The target is an antibiotic biosynthesis monooxygenase from Alphaproteobacteria, possibly a single domain of it: MYIAMNRFKVIKGMEAEFEEVWRNRPRNLHEMEGYVSFNLLKGATAEDHTLYSSHTVWQTQENFVAWTKSQQFRDSHKGAGDRKPMFLGHPNFEGFESVEGVG

The starting binder is a nanobody: QVQLVESGGGLVQAGGTLKLSCAASGSDGLIITMAWYRQAPGKQRELVASIYLGYLPYYADSVKGRFTISKDNAENTLYLRMNSLKPEDTAVYYCKAEVLEGNLLRDYWGQGTQVTVSS

Predicted complex (target, then binder):
């Protein structure tokens, strides 16, 4: 199992707007081979940001990589770069493979 | 292995325009980030602009509104259109890619292309 996370340091005061973008985003993930689940996660609030992460679960890393190269990926991210940034810097990618026998 | 080849640098008058290109070739790994960095004589290498996962741009404050980063995903080519160039933009410009190859995140750098802006 492969877990892909994109961490966002959302500017304090923009949490509701950030979440609304995700609620309104068309999601075609269910069409992709090996898709398991998706959640947007809200983490702790620091002095200048609130931590968020997209959390997408795939059967394999290859399924995740195929999704990033797909038309479904491009369609779901269309126009995203045109918005005023709601987070500090660019997102950070973190990918995890589940450890066999642990969990 | 990913190889990055920059082009499009040169000498230009202040107020002019240049378009830099960076052709990426090699591994079929996933490019997480592509970016332009620059290094002026006697200064540290600094981030100019980046694209995350091929769609989300970021710009340093010093170039915002003047520079546009873009990527052709079919050709794996990163572009930087530089408008309203200033002498302060004079630097060697480097292409960088952060690539996921299996479980390994690796950084690749190009050799750089010189941009010189004369007053």
């Amino acid at each position: 199992m492969y877990i892909a996370m994109n961490r966002f340091k959302v500017i304090k005061g923009m949490e509701a707007e950030f979440e609304e973008v995700w609620r309104n985003r068309p999601r075609n993930l269910h069409e992709m081979e090996g898709y398991v689940s998706f959640n947007l996660l809200k983490g702790a609030t620091a002095e200048d940001h609130t931590l968020y992460s997209s959390h997408t679960v795939w059967q394999t890393q290859e399924n995740f990589v195929a999704w990033t190269k797909s038309q479904q990926f491009r369609d779901s991210h269309k126009g995203a770069g045109d918005r005023k940034p709601m987070f500090l810097g660019h997102p950070n990618f973190e990918g995890f493979e589940s450890v066999e026998g642990v969990g | 292995q990913v190889q990055l080849v920059e082009s499009g640098g040169g000498l230009v008058q202040a107020g002019g325009t240049l378009k830099l290109s960076c052709a990426a070739s090699g591994s079929d790994g996933l490019i997480i980030t592509m970016a332009w960095y620059r290094q002026a004589p006697g200064k540290q290498r600094e981030l100019v602009a980046s694209i995350y996962l091929g769609y989300l741009p970021y710009y340093a404050d010093s170039v915002k509104g003047r520079f546009t980063i873009s990527k052709d995903n079919a050709e794996n080519t990163l572009y930087l259109r530089m408008n309203s160039l200033k002498p302060e933009d004079t630097a060697v410009y480097y292409c960088k890619a952060e690539v996921l190859e299996g479980n390994l995140l690796r950084d690749y750098w190009g050799q750089g292309t010189q941009v010189t802006v004369s007053s």

The site spans the target's helices (including Phe64, Thr68, Phe73 and His77), strands (Asn6, Phe93 and Glu97) and a loop (Phe87 to Pro91). Numbering runs sequentially along each chain, without an antibody scheme. All structures and binding changes here are computed, and none has been checked by experiment. Every mutation is in the binder and is judged against the working design, the best so far.

## Trial 1: positions 55 and 56

In CDR2, Tyr55 lies against the target's Phe73, His77 and Ala80, and Leu56 against its Phe87 and Pro91. How does lysine in place of Tyr55, with isoleucine in place of Leu56, look for binding?

Result: Poor; predicted binding deteriorates sharply. No reliable pose emerges. A flexible, charged lysine may be a bad substitute for a ring among these largely nonpolar neighbors.

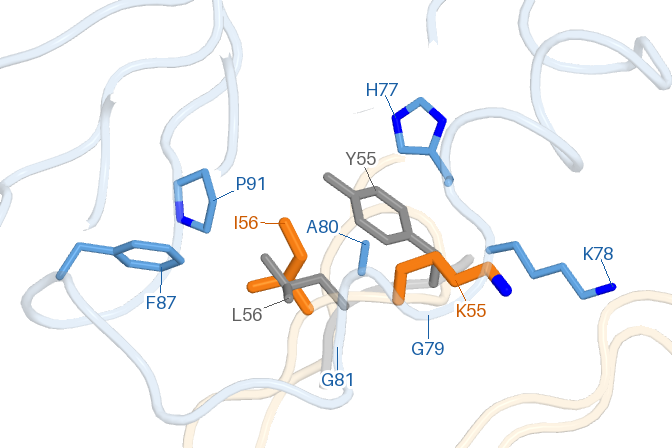
Lys55 and Ile56 near target His77, Ala80, Phe87 and Pro91, with old side chains gray, new ones orange and target residues blue. The close-ups each come from a single predicted structure, whose polar contacts are dashed; the description keeps to bonds found in a majority of the models.

## Trial 2: positions 30 and 55

Leu30, in CDR1, rests on the target's helical Phe64, Val65 and Thr68. Does asparagine in place of Leu30, with leucine in place of the helix-facing Tyr55, affect binding?

Result: It seems to: predicted binding weakens greatly. The binder cannot be placed with confidence. Both mutations plausibly give up nonpolar contact, one by adding polarity and the other by removing a ring.

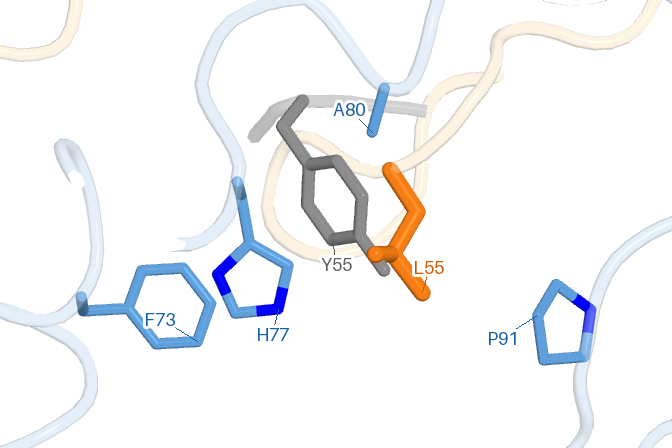
Leu55, overlaid on the earlier pose, with target Phe73, His77, Ala80 and Pro91.

## Trial 3: positions 32 and 56

Ile32, in CDR1, touches target Phe93, while Leu56 meets the target loop. With leucine in place of Ile32 and isoleucine in place of Leu56, is the binder a weaker or stronger partner?

Result: Weaker, the prediction suggests. Both residues keep their partners, but binder Leu30, Tyr52 and Tyr58 lose contact with target Val65, Phe93 and Gly89, respectively. Merely moving a side-chain branch may disturb the neighboring fit.

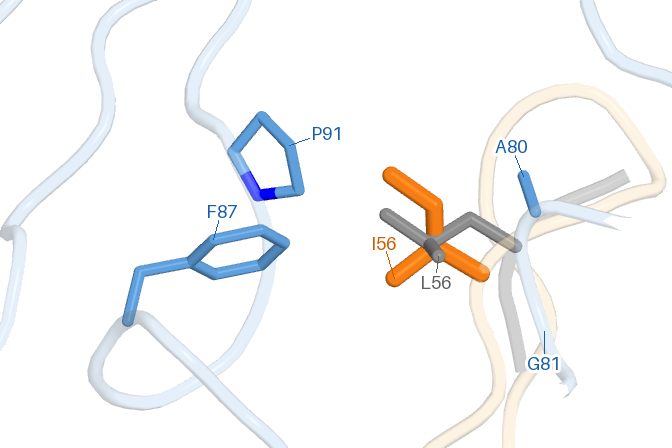
Ile56 with target Ala80, Gly81, Phe87 and Pro91.

## Trial 4: positions 33 and 52

Thr33 grazes target His90. Tyr52, in CDR2, sits against target Asn6, Pro91 and Phe93, hydrogen bonding to Asn6 and the Phe93 backbone. Is the effect on affinity of alanine in place of Thr33 and glycine in place of Tyr52 positive, negative or null?

Result: Negative, as modelled. Ala33 still brushes His90, but Gly52 makes no lasting contact and the binder shifts. Losing the tyrosine's ring and hydrogen bonds is the likelier cause.

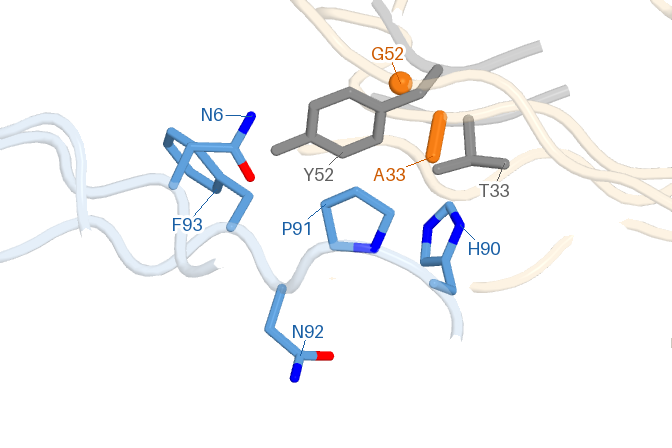
Gly52 and Ala33 with target Asn6 and His90 to Phe93.

## Trial 5: positions 55 and 100

Leu100, in CDR3, touches target Phe93, and Tyr55 lies by target Phe73 and His77. True or false: phenylalanine in place of Tyr55, with valine in place of Leu100, loosens predicted binding.

Result: True, and by a wide margin. No dependable pose is found. The missing hydroxyl could matter, or the shorter valine may fail to reach Phe93.

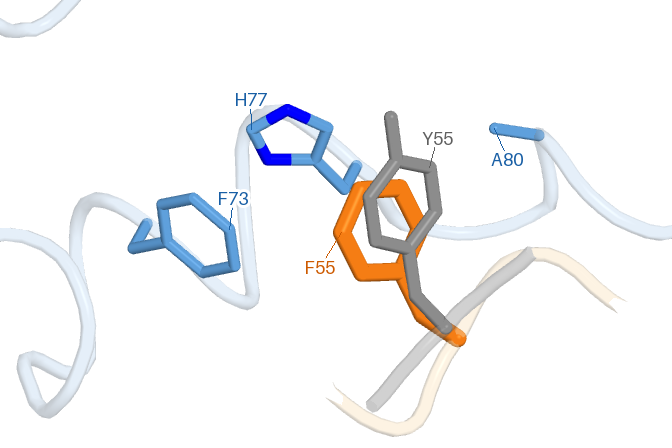
Phe55, overlaid on the earlier pose, with target Phe73, His77 and Ala80.

## Trial 6: positions 55 and 102

Gly102, in CDR3, hydrogen bonds through its backbone to target Gln61. How does leucine in place of Gly102 look, paired with phenylalanine in place of the helix-facing Tyr55?

Result: Poor; computed binding deteriorates. Phe55 keeps all the tyrosine's partners, while Leu102 only skims Gln61, without the hydrogen bond. Since Phe55 can occupy this site, the valine may have contributed to the larger loss in trial 5.

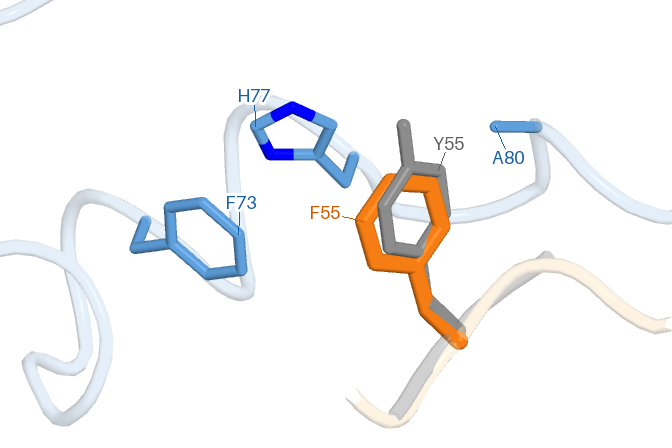
Phe55 with target Phe73, His77 and Ala80.

## Trial 7: positions 33 and 98

Thr33 only grazes target His90, and Glu98, in CDR3, has no regular target partner. Does valine in place of Thr33, with glutamine in place of Glu98, affect binding?

Result: It seems to: predicted binding improves, and both mutations enter the working design. The contacts are unchanged and do not explain the gain. Removing a hydroxyl and a charge might help the binder's loops settle.

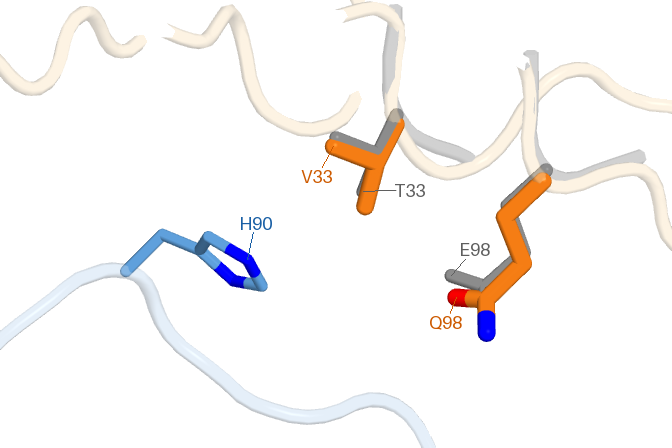
Val33 and Gln98, shown with target His90.

## Trial 8: positions 32 and 55

Ile32 meets target Phe93, and Tyr55 meets target Phe73, His77 and Ala80. Do alanine in place of Ile32 and histidine in place of Tyr55 make a weaker or stronger partner?

Result: Far weaker, by prediction. The model finds no convincing placement. Both side chains shrink, probably leaving two separate patches poorly covered.

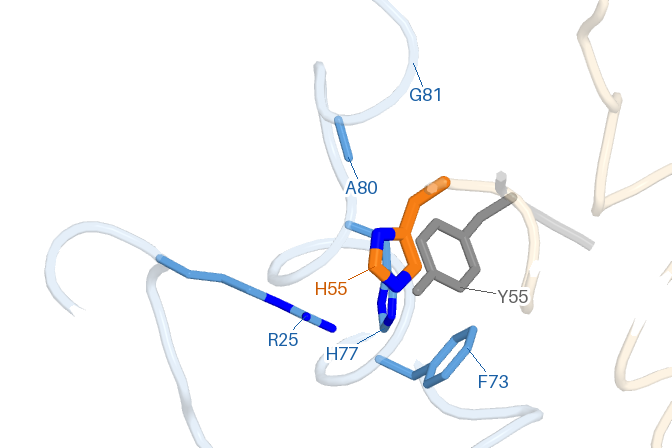
His55 with target Arg25, Phe73, His77, Ala80 and Gly81.

## Trial 9: positions 29 and 52

Gly29 lightly touches target Lys69, while Tyr52 hydrogen bonds to the target strands. What sign of effect on affinity follows from arginine in place of Gly29 and leucine in place of Tyr52?

Result: Negative, in the computation. Arg29 finds no stable partner, and Leu52 retains only target Pro91. Binder Asp28 and Leu56 pick up contacts with target Lys69 and Phe8, but these apparently cannot offset hydrogen bonds that a leucine side chain cannot make.

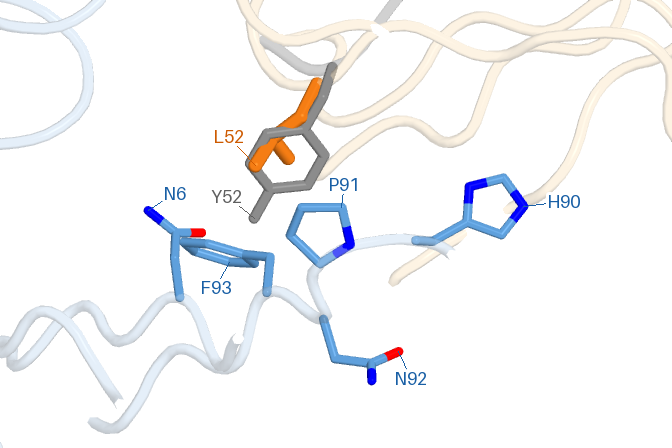
Leu52 with target Asn6 and His90 to Phe93.

## Trial 10: positions 55 and 56

Tyr55 and Leu56 cover adjoining target patches, around Phe73 and Phe87. True or false: tryptophan in place of Tyr55, with methionine in place of Leu56, lowers predicted affinity.

Result: True, and substantially. Both keep their partners, and binder Leu30 loses target Val65. So small a contact change hardly explains the drop, though the bulkier ring may fit awkwardly.

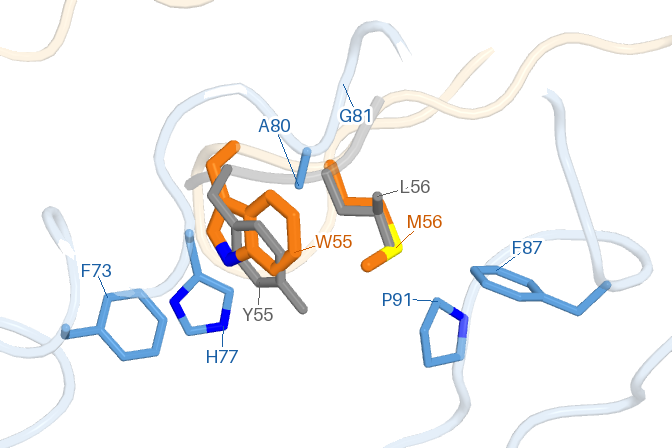
Trp55 and Met56 with target Phe73, His77, Ala80, Phe87 and Pro91.

## Trial 11: positions 34 and 53

Met34 has no persistent target contact, and Leu53, in CDR2, leans on target Phe73. How does leucine in place of Met34, with methionine in place of Leu53, look for binding?

Result: Promising; predicted binding improves, and both mutations are kept. Met53 reaches target Thr68, Leu34 stays out of contact, and binder Leu30 loses target Val65. Methionine's long, flexible chain may suit the helical surface, although Leu34 could help from within the fold.

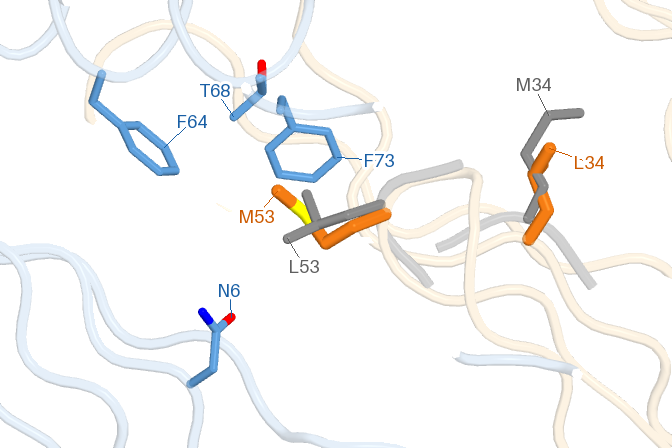
Met53 and Leu34 with target Asn6, Phe64, Thr68 and Phe73.

## Trial 12: positions 103 and 104

In CDR3, Asn103 began with a hydrogen bond to target Glu97, but neither it nor Leu104 now holds a consistent contact. Does leucine in place of Asn103, with alanine in place of Leu104, affect binding?

Result: It seems to: modelled binding improves, and the working design takes both. Leu103 lies against Glu97, and binder Leu105 gains target Phe93, while Ala104 stays clear. The loop may settle closer to the strands, with leucine covering the glutamate's nonpolar stem.

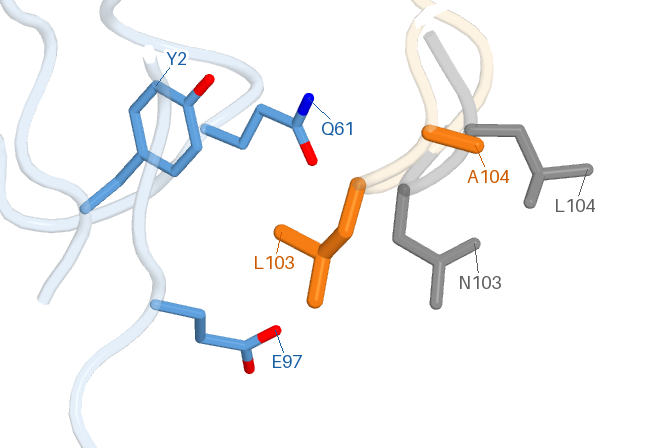
Leu103 and Ala104 with target Tyr2, Gln61 and Glu97.

## Trial 13: positions 52 and 103

Tyr52 now touches target Asn6, Pro91 and Asn92, with both hydrogen bonds intact, and Leu103 meets target Glu97. Do tryptophan in place of Tyr52 and phenylalanine in place of Leu103 give a weaker or stronger partner?

Result: Much weaker, the model indicates. Trp52 gains target His90 and a hydrogen bond to the Pro91 backbone but loses both original bonds. Phe103 adds target Tyr2. The extra contact apparently cannot replace tyrosine's particular geometry.

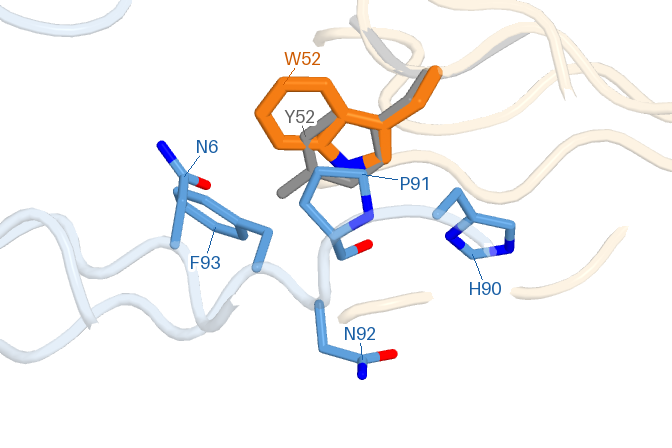
Trp52 with target Asn6 and His90 to Phe93.

## Trial 14: positions 33 and 50

Val33 and Ser50 each just brush target His90. Is the effect on affinity of isoleucine in place of Val33 and arginine in place of Ser50 positive, negative or null?

Result: Negative, by prediction. Ile33 remains peripheral, while Arg50 presses against His90. Despite some gains elsewhere, binder Tyr52 sits less closely against target Asn6, and binder Pro57 and Tyr58 lose target Gly81 and Gly89. The added bulk may lever CDR2 out of position.

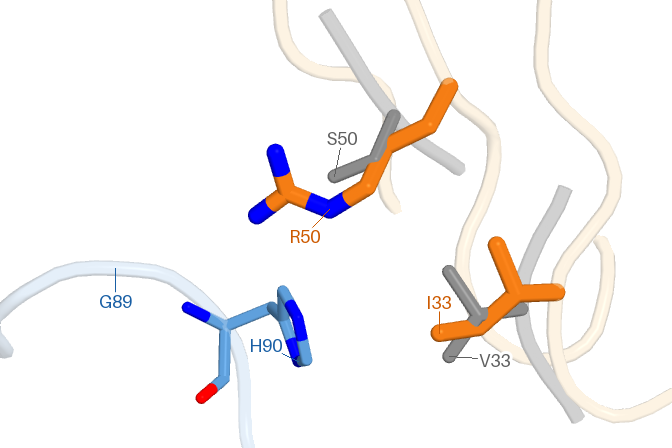
Arg50 and Ile33 with target Gly89 and His90.

## Trial 15: positions 30 and 52

Leu30 rests on target Phe64 and Thr68, and Tyr52 bonds to target Asn6 and Phe93. True or false: arginine in place of Leu30, with asparagine in place of Tyr52, weakens predicted binding.

Result: True, and markedly. Arg30 forms a salt bridge with target Glu62 and touches Val65, but leaves its former patch. Asn52 keeps only the Asn6 hydrogen bond, and binder Leu100 moves from target Phe93 to Gln61. An exposed charge pair probably cannot repay so much lost packing.

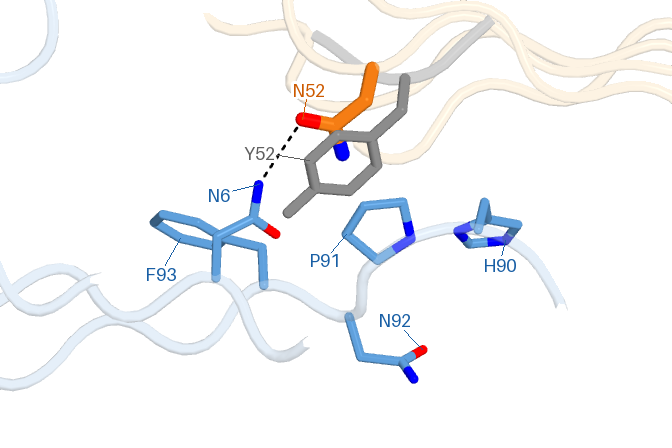
Asn52 with target Asn6 and His90 to Phe93.

## Trial 16: positions 53 and 56

Met53 now spans target Thr68 and Phe73, while Leu56 covers target Phe87 and Pro91. How does leucine in place of Met53, with serine in place of Leu56, look for binding?

Result: Poor; expected binding deteriorates. Leu53 keeps both partners, but Ser56 leaves the loop patch to hydrogen bond with target Ala80 and Asp82. Binder Tyr55 trades target Phe73 for Phe8 and Phe87. The new polar bonds seem worth less than the original nonpolar fit.

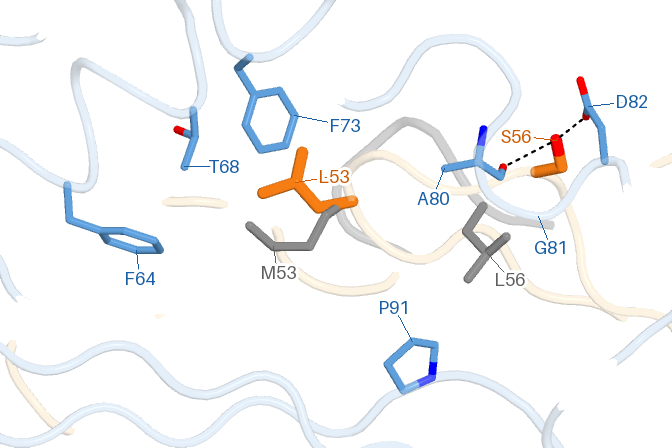
Ser56 and Leu53 with target Thr68, Phe73, Ala80, Asp82 and Pro91.

## Trial 17: positions 52 and 103

Tyr52 bonds to the target strands, and Leu103 lies on target Glu97. Does glycine in place of Tyr52, with phenylalanine in place of Leu103, affect binding?

Result: It seems to: predicted binding weakens drastically. No trustworthy pose remains. Removing the tyrosine is a likely cause, but the drop exceeds that in trial 4, so Phe103 may add to it.

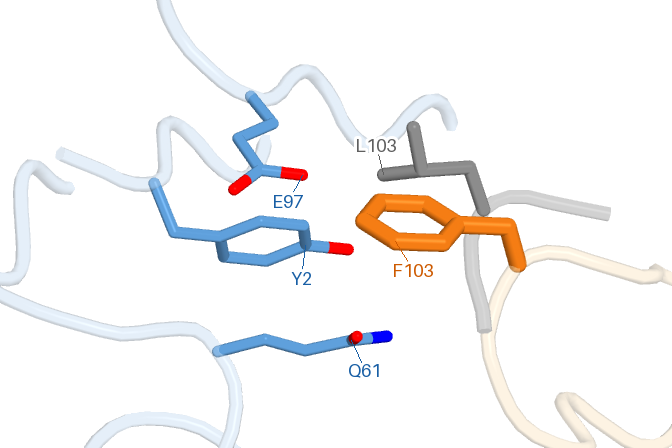
Phe103 with target Tyr2, Gln61 and Glu97.

## Trial 18: positions 56 and 102

Leu56 touches target Phe87 and Pro91, and Gly102 bonds to target Gln61. Do phenylalanine in place of Leu56 and aspartate in place of Gly102 make a weaker or stronger partner?

Result: Far weaker, as computed. Phe56 keeps its partners and spreads onto target His77 and Ala80, while binder Tyr55 loses Ala80, which suggests crowding. Asp102 keeps the backbone hydrogen bond, though its charge or reduced flexibility could also cost something.

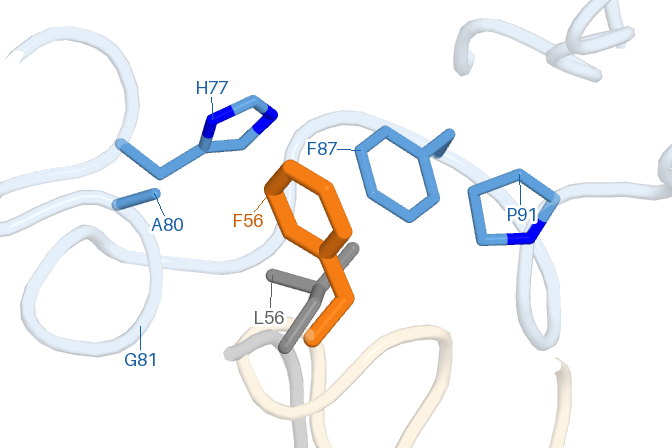
Phe56 with target His77, Ala80, Gly81, Phe87 and Pro91.

## What the target wants

The best design comes from trial 12 and carries Val33, Leu34, Met53, Gln98, Leu103 and Ala104: QVQLVESGGGLVQAGGTLKLSCAASGSDGLIIVLAWYRQAPGKQRELVASIYMGYLPYYADSVKGRFTISKDNAENTLYLRMNSLKPEDTAVYYCKAQVLEGLALRDYWGQGTQVTVSS

It is predicted to bind far better than the start, with a confidently modelled interface.

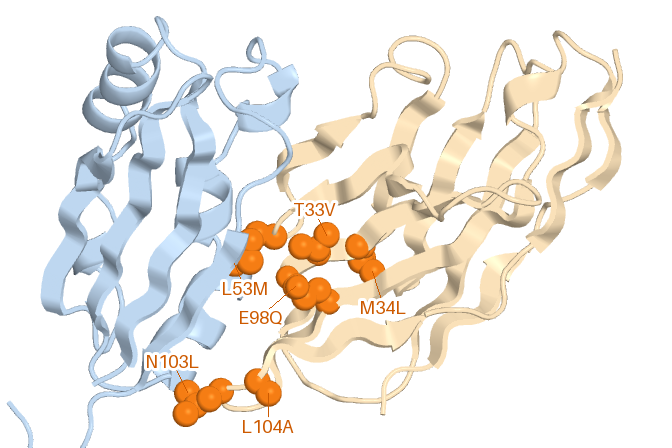
The final complex, with the target pale blue, the binder pale orange and the changed side chains as orange spheres.

Because the mutations came in pairs, each position's role is an inference. The predictions favor tyrosine at binder position 52, combining ring packing with hydrogen bonds to target Asn6 and the Phe93 backbone. They also favor tyrosine at 55, against target Phe73, His77 and Ala80. Every variant that replaces either one fares worse, even with another aromatic residue.

Around these, the predictions favor medium-sized nonpolar binder side chains: Leu30 and Met53 on the target helices, Leu56 on target Phe87 and Pro91, Leu103 on target Glu97, and Ile32, Leu100 and Leu105 around target Phe93. Glycine appears to suit position 102, whose backbone bonds to target Gln61.

They disfavor larger rings in CDR2, added bulk beside target His90, and trading nonpolar contact for charges or polar bonds. The predicted gains all come from modest changes that leave both tyrosines in place.